# Design review of an antibody Fv against an Arthrobacter DUF397 domain-containing protein

Target, a DUF397 domain-containing protein from unclassified Arthrobacter: MIPKTVSELQYQIAQTRISPASYSIGEFGDDRSCIVQAPDGDWETFNGERGKKLDLRRWDDEGDACVFFVGTLWAQTMQLLHKDNL

Starting Fv, with heavy (HC) and light (LC) chains each numbered sequentially: VH: EVQLVESGGALVQPGRSLRLSCAASGFTLSDYYLHWVRQAPGKGLEWVSGIYGNGDIKGYADSVKGRFTISRDNAKNSLYLQVNSLRAEDTALYYCVKELSFIVSTRGRKVPDEYWGQGTLVTVSS VL: DIVMTQFPLSLPVTPGEPASISCRSSQSLLMLLGLNLLDWYLQKPGQSPQLLIYLASKRASGVPDRFSGSGSGTDFTLKISRVEAEDVGVYYCMQGILPYTFGQGTRLEIK

Structure prediction before any mutation:
Amino acid sequence: MIPKTVSELQYQIAQTRISPASYSIGEFGDDRSCIVQAPDGDWETFNGERGKKLDLRRWDDEGDACVFFVGTLWAQTMQLLHKDNL
Amino acid sequence: EVQLVESGGALVQPGRSLRLSCAASGFTLSDYYLHWVRQAPGKGLEWVSGIYGNGDIKGYADSVKGRFTISRDNAKNSLYLQVNSLRAEDTALYYCVKELSFIVSTRGRKVPDEYWGQGTLVTVSS
Amino acid sequence: DIVMTQFPLSLPVTPGEPASISCRSSQSLLMLLGLNLLDWYLQKPGQSPQLLIYLASKRASGVPDRFSGSGSGTDFTLKISRVEAEDVGVYYCMQGILPYTFGQGTRLEIK
């Protein structure tokens, strides 16, 4: 089941074999997919690059942000695994 | 080149403590999931502990839970295992392992290899 | 903890012949996103273990294509299509749901 909270997300993503170099949860990270909570309480998903937030999307629901975040990482992972003869 | 070098194994009496270290080179340790696996002489492999994510998620085998503590120091690029209240059944060669994982970042996608160290021997004898 | 059971525990094989090792888990290893968290290792005499197969069916870098893995859920198989002398050692399956656990090992020997 896709996690609906960042707390659950941190636990579950550690068991996906997706390297922590690929994502940042709760804080900005360069060169990776990020999910953070903004000061106003909304949730943000984006790709970090040179201190900037690329493809920024805002969410009022934590669960929706988590679903999008996981989906983005999974699509990239499946693309990688497909080439290696699934 | 990737290297994992374990140290800190020794001959000790039951009830004592040791700190096992694993010095990593050739990669940034915080980019990977890391774990310890041990092998008693003449026996099979036993997973002991792992550290995942940004270091917030730690796992332990039931046989060591409460006695062992995994940690890492990103600045020293090193992984540690504090092994307390040692018992005879903890006698083993302890391996440091860099887990195979998927990097899917804006800079590219790859599957870095899994690496094992040579191990550090802990002998618990009265 | 998830119990991993291997069979056989001892596997004598004539060079050039196929070999098959089974691994059964006490719980499904099919995780979120459709991945089976099951790896296969070989420990050759006097060496550290080496990863052969990850995610049940994917070969690690440098592993010959005579090694293949299959299965899903609770039942997994490692096959060697033609055993060579360098394949001697102990084979382990490992499940990757915390806490990780290994099977008890299968010793492959040339007969």

All structures and binding effects described here are predicted by computation rather than measured.

## The light-chain loops and CDR-H3

The first variant, LC Leu32Val, leaves predicted binding about the same. This CDR-L1 position trades faint contact with target Met1, Ile2, Pro3 and Gln12 for a place against target Trp74, with no evident benefit. The starting design remains the template, the best design so far.

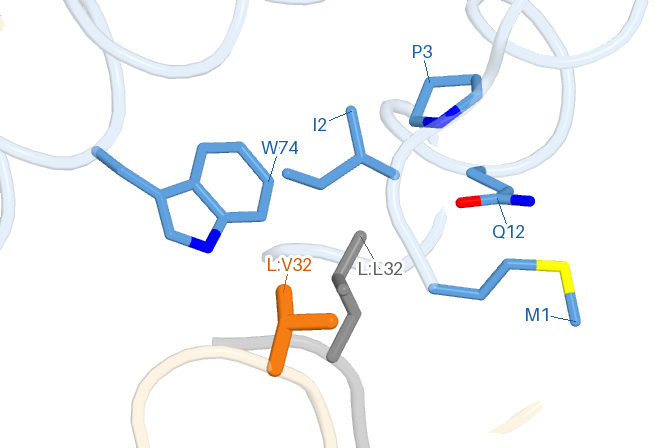
LC Leu32Val near target Met1, Gln12 and Trp74, with the old side chain gray, the new one orange and target residues blue. The close-ups each come from a single predicted structure, whose polar contacts are dashed; only those that persist from model to model count as bonds in the text.

HC Val104Leu + LC Lys58Tyr + LC Gly96Leu is computed to be favorable and becomes the template. HC Leu104 keeps the backbone hydrogen bond to target Ser22 and the contact with Gln76, and also reaches target Ile18 and Leu73. LC Tyr58 gives up a hydrogen bond to the backbone of target Leu81 but lies against that residue and Asn85. LC Leu96 meets target Arg17, where glycine has no lasting contact. HC Ser105 and HC Thr106 also gain hydrogen bonds to the backbone of target Asp31. Fuller nonpolar packing plausibly helps, though no single change can take the credit.

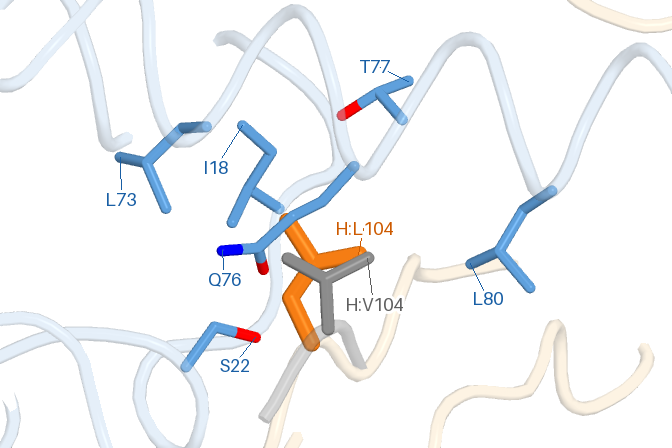
HC Val104Leu among target Ile18, Ser22, Leu73 and Gln76.

## The heavy chain around target Arg17 to Tyr23

With HC Tyr32His, the modelled interaction is essentially unchanged, and the template stays. Either ring at this CDR-H1 position only grazes target Pro20, so there is probably little to gain or lose.

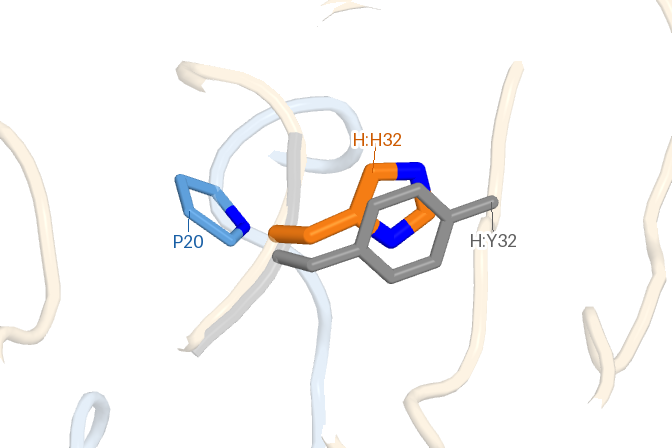
HC Tyr32His beside target Pro20.

For HC Tyr33Pro + HC Leu104Ala, predicted binding is much weaker, and neither change is kept. In the template, HC Tyr33 touches target Ala14, Arg17, Ile18 and Pro20, and hydrogen bonds to target Tyr23 and the Ile18 backbone. The variant cannot be placed reliably on the target, so its contacts are unknown. Proline may distort CDR-H1, and alanine is probably too short to reach target Ile18 and Leu73.

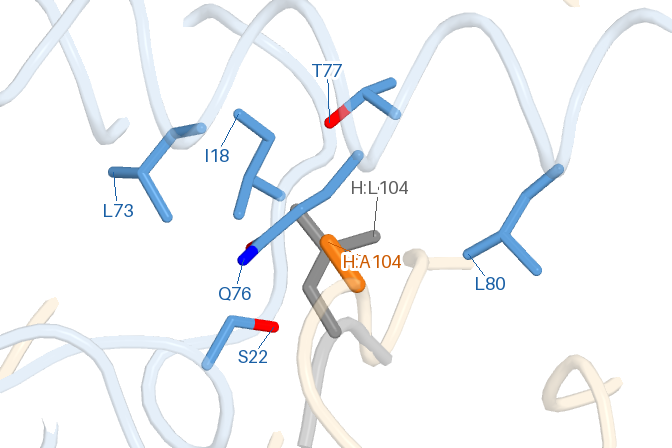
HC Leu104Ala with target Ile18, Ser22, Leu73 and Gln76.

HC Ile57Val + HC Leu104Met + LC Leu35Val is computed to be strongly unfavorable and is dropped. HC Val57 adds target Gln10 to its Tyr11 contact, and LC Val35 settles against target Trp74 and Met78, where leucine makes only glancing contact with Met78 and Leu81. HC Met104 exchanges target Leu73 for Thr77. Meanwhile, HC Phe102 loses target Ile18 and Leu80, and HC Ser105 loses its bond to target Asp31. This suggests a less well seated CDR-H3, although the responsible change is not isolated.

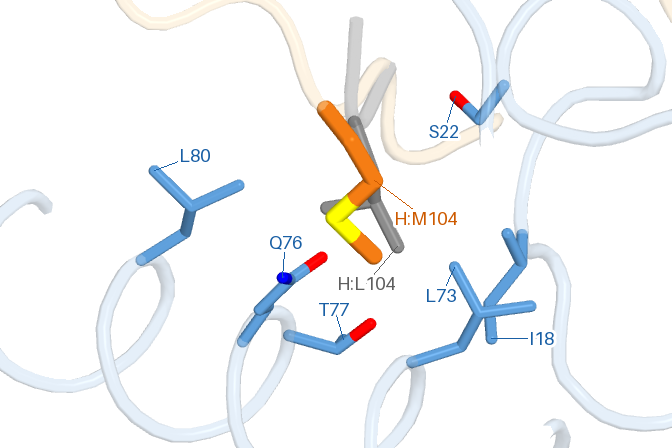
HC Leu104Met among target Ile18, Leu73, Gln76 and Thr77.

HC Ser101Ala makes the modelled interaction stronger and joins the template. Serine rests against target Ser19, whereas alanine only brushes target Arg17 and Ser19, so the contacts do not explain the gain. One possibility is that it removes a hydroxyl that is partly buried without a good partner.

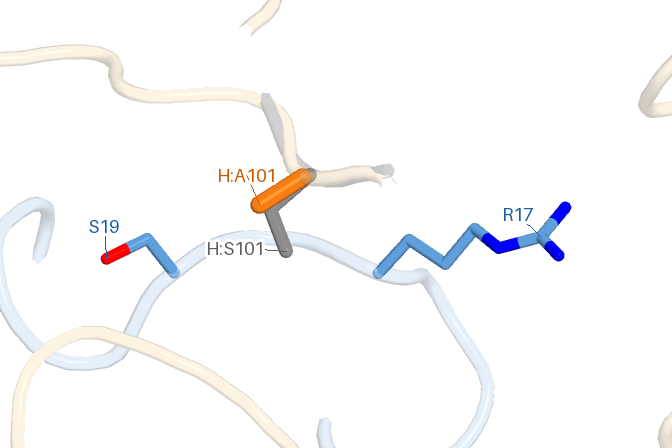
HC Ser101Ala beside target Arg17 and Ser19.

## Target Asp31, Ala14 and the C-terminal helix

With HC Arg107Tyr + LC Tyr58Asp, predicted binding is weaker, and the template is retained. HC Tyr107 still touches target Asp31 but cannot form arginine's salt bridge. LC Asp58 loses target Asn85 and scarcely reaches Leu81, which LC Leu35 also leaves. Lost charge pairing, reduced cover of target Leu81 or both may outweigh a new backbone hydrogen bond from LC Leu98 to target Gln15.

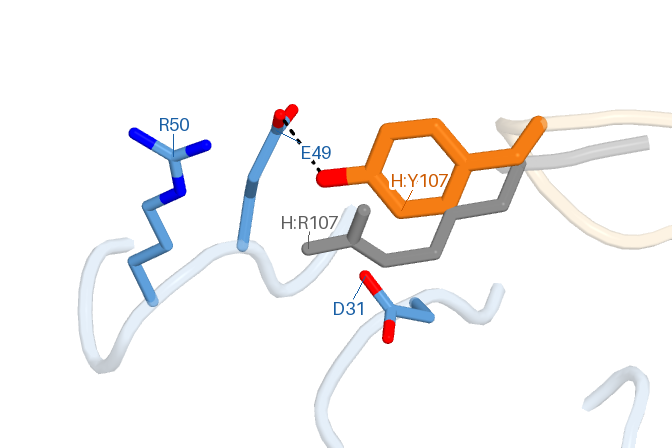
HC Arg107Tyr near target Asp31, Glu49 and Arg50.

HC Tyr33Asn + HC Val111Ile gives stronger predicted binding, and both changes are carried forward. HC Asn33 replaces tyrosine's broad contacts and hydrogen bonds with a hydrogen bond to the backbone of target Ala14. HC Ile111 keeps target Leu80 and extends to Asp84. The aromatic ring is thus dispensable in this setting, but the gain could come from the compact polar contact, the larger aliphatic side chain or both.

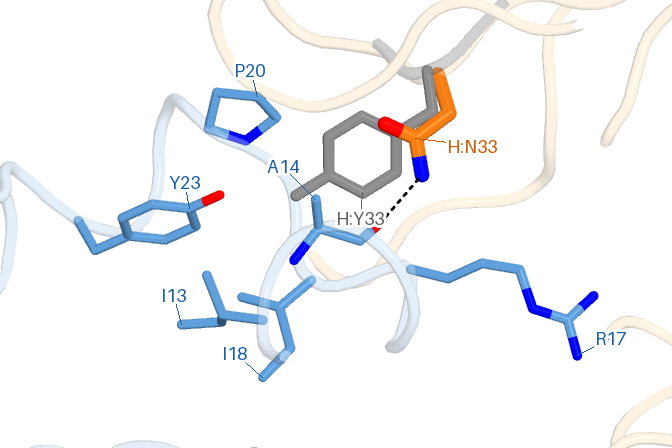
HC Tyr33Asn among target Ala14, Arg17, Ile18, Pro20 and Tyr23.

## Around target Arg17 and Trp74

Under HC Ala101Glu + LC Tyr58Glu + LC Leu96Tyr, the modelled interaction gets much weaker, and the variant is set aside. HC Glu101 presses against target Arg17 and Ser19, LC Glu58 keeps target Leu81 but loses Asn85, and LC Tyr96 still meets target Arg17. LC Tyr54 loses target Leu81. Target Arg17 gains a salt bridge from HC Glu99 and a backbone hydrogen bond from HC Leu100, so new polar contacts are no guarantee of improvement. Crowding there, or the cost of shielding added carboxylates from water, may dominate.

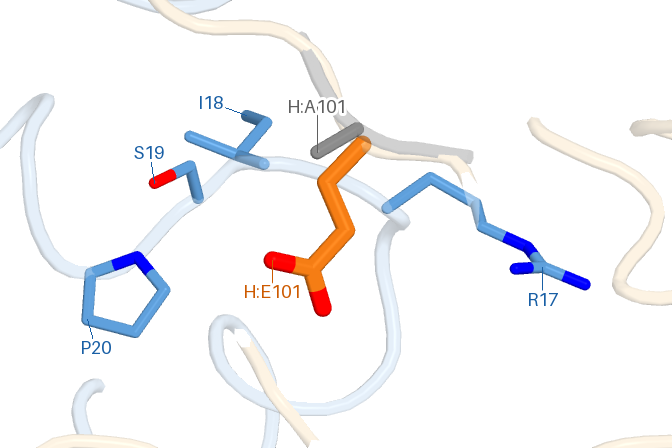
HC Ala101Glu beside target Arg17, Ile18, Ser19 and Pro20.

HC Tyr32Phe + LC Leu33Thr + LC Leu55Met is computed to be roughly neutral and is not adopted. HC Phe32 remains at the edge of target Pro20, and LC Thr33 preserves the contact with target Trp74. LC Met55 shifts from target Leu81 to Arg17, which gains a salt bridge from HC Glu114. These effects may be small or may cancel.

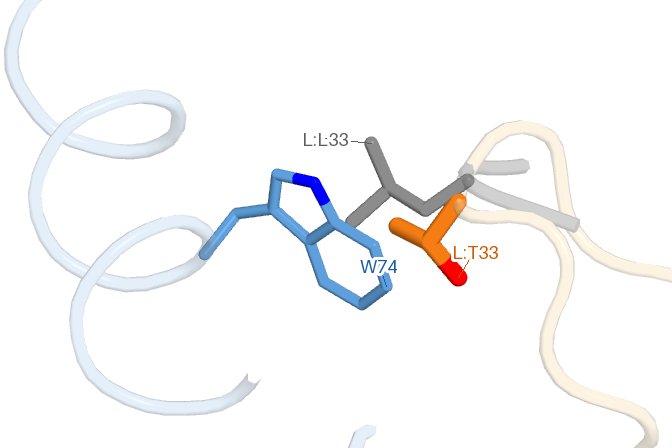
LC Leu33Thr next to target Trp74.

## The middle of CDR-H3

HC Thr106Ser makes little difference to predicted binding, so threonine stays. Serine loses the packing against target Asp31 and Asn47 but retains the main-chain hydrogen bond with target Asp31. The backbone seems to matter more here than the methyl group.

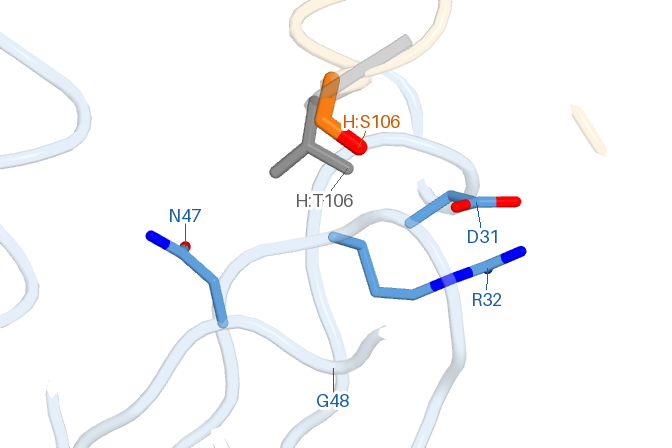
HC Thr106Ser with target Asp31, Arg32, Asn47 and Gly48.

The pair HC Phe102Leu + HC Thr106Leu is computed to be unfavorable and is not kept. HC Leu102 preserves the backbone hydrogen bonds to target Arg17, Ser19 and Ser22, but trades target Thr77 and Leu81 for Leu80. HC Leu106 loses its main-chain bond to target Asp31 and its contact with Asn47, and the bond from HC Ser105 goes too. Either site could account for the decline.

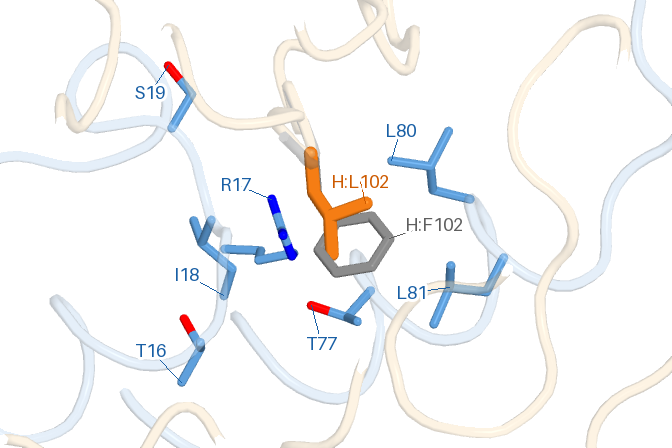
HC Phe102Leu among target Arg17, Ile18, Thr77, Leu80 and Leu81.

With HC Ile103Gly alone, predicted binding is much weaker, so isoleucine stays. It rests on target Ser19, while glycine only skims the surface. Further along the loop, HC Ser105 and HC Thr106 lose their hydrogen bonds to target Asp31. A likely reading is that the β-branched side chain holds CDR-H3 in a shape that flexible glycine cannot maintain.

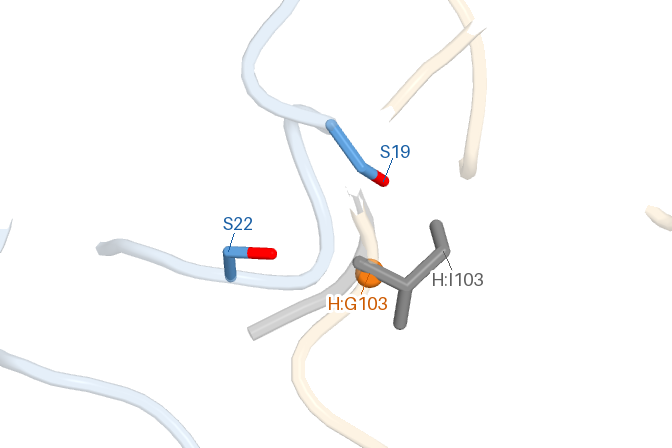
HC Ile103Gly beside target Ser19 and Ser22.

When HC Phe102Leu is made by itself, the modelled interaction gets weaker, and the template stands. The backbone bonds again survive, while target Thr77 and Leu81 are exchanged for Leu80, which HC Arg109 no longer touches. This change is therefore costly without HC Thr106Leu, probably because leucine cannot span from target Ile18 to the C-terminal helix as fully as the ring does.

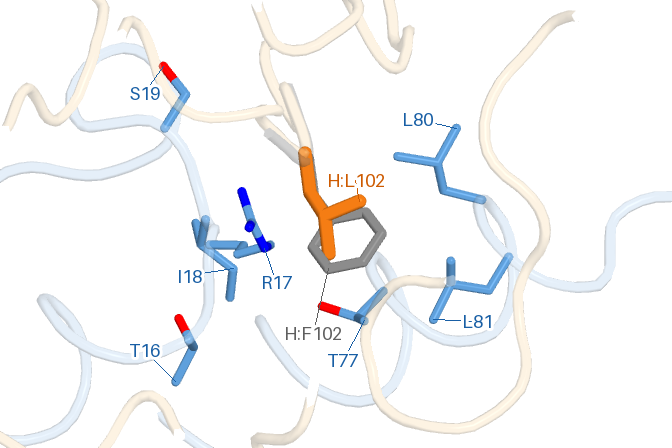
HC Phe102Leu with target Ile18, Ser19, Thr77, Leu80 and Leu81.

HC Gly53Leu + HC Phe102Ile yields weaker predicted binding and is discarded. In CDR-H2, HC Leu53 makes firm contact with target Gln10, Ala14 and Tyr23, where glycine hardly engages. HC Ile102 keeps its backbone bonds and its contacts with target Arg17 and Ile18, but loses target Thr77 and Leu81. The resemblance to leucine points to the missing ring, though the effect of HC Leu53 remains unresolved.

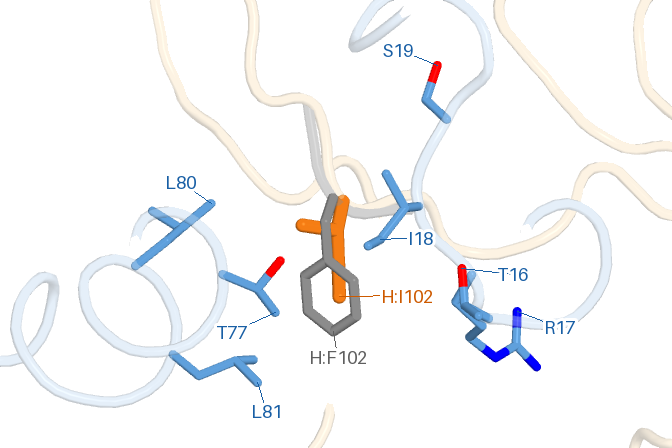
HC Phe102Ile among target Arg17, Ile18, Thr77 and Leu81.

## The interface as a whole

The best design carries HC Tyr33Asn + HC Ser101Ala + HC Val104Leu + HC Val111Ile + LC Lys58Tyr + LC Gly96Leu. Its predicted binding is much stronger than that of the starting design, and its interface is modelled with confidence.

Its sequence is: VH: EVQLVESGGALVQPGRSLRLSCAASGFTLSDYNLHWVRQAPGKGLEWVSGIYGNGDIKGYADSVKGRFTISRDNAKNSLYLQVNSLRAEDTALYYCVKELAFILSTRGRKIPDEYWGQGTLVTVSS VL: DIVMTQFPLSLPVTPGEPASISCRSSQSLLMLLGLNLLDWYLQKPGQSPQLLIYLASYRASGVPDRFSGSGSGTDFTLKISRVEAEDVGVYYCMQLILPYTFGQGTRLEIK

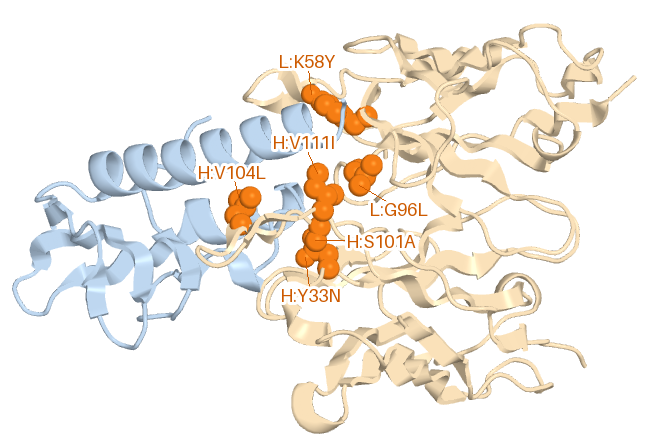
The whole final complex, with the target pale blue, the binder pale orange and side chains that differ from the start as orange spheres.

The predictions favor a well-shaped CDR-H3 that hydrogen bonds to target Arg17, Ser19, Ser22 and Asp31 while covering the C-terminal helix. Single changes give the clearest guidance: a small nonpolar residue at HC 101, an aromatic ring at HC 102 that reaches target Thr77 and Leu81, and isoleucine over glycine at HC 103.

Combined changes give less direct support for leucine at HC 104 against target Ile18 and Leu73, asparagine at HC 33 by target Ala14, arginine at HC 107 by target Asp31, and isoleucine at HC 111 on target Leu80. They also favor tyrosine at LC 58 over target Leu81 and leucine at LC 96 beside target Arg17, which LC Asp39 holds in a salt bridge. HC 32, HC 106, LC 32 and LC 33 appear to tolerate modest substitutions.

The predictions argue against aliphatic replacements for HC Phe102 and added flexibility at HC 103. More tentatively, they disfavor proline at HC 33, alanine or methionine at HC 104, and acidic residues at HC 101 or LC 58.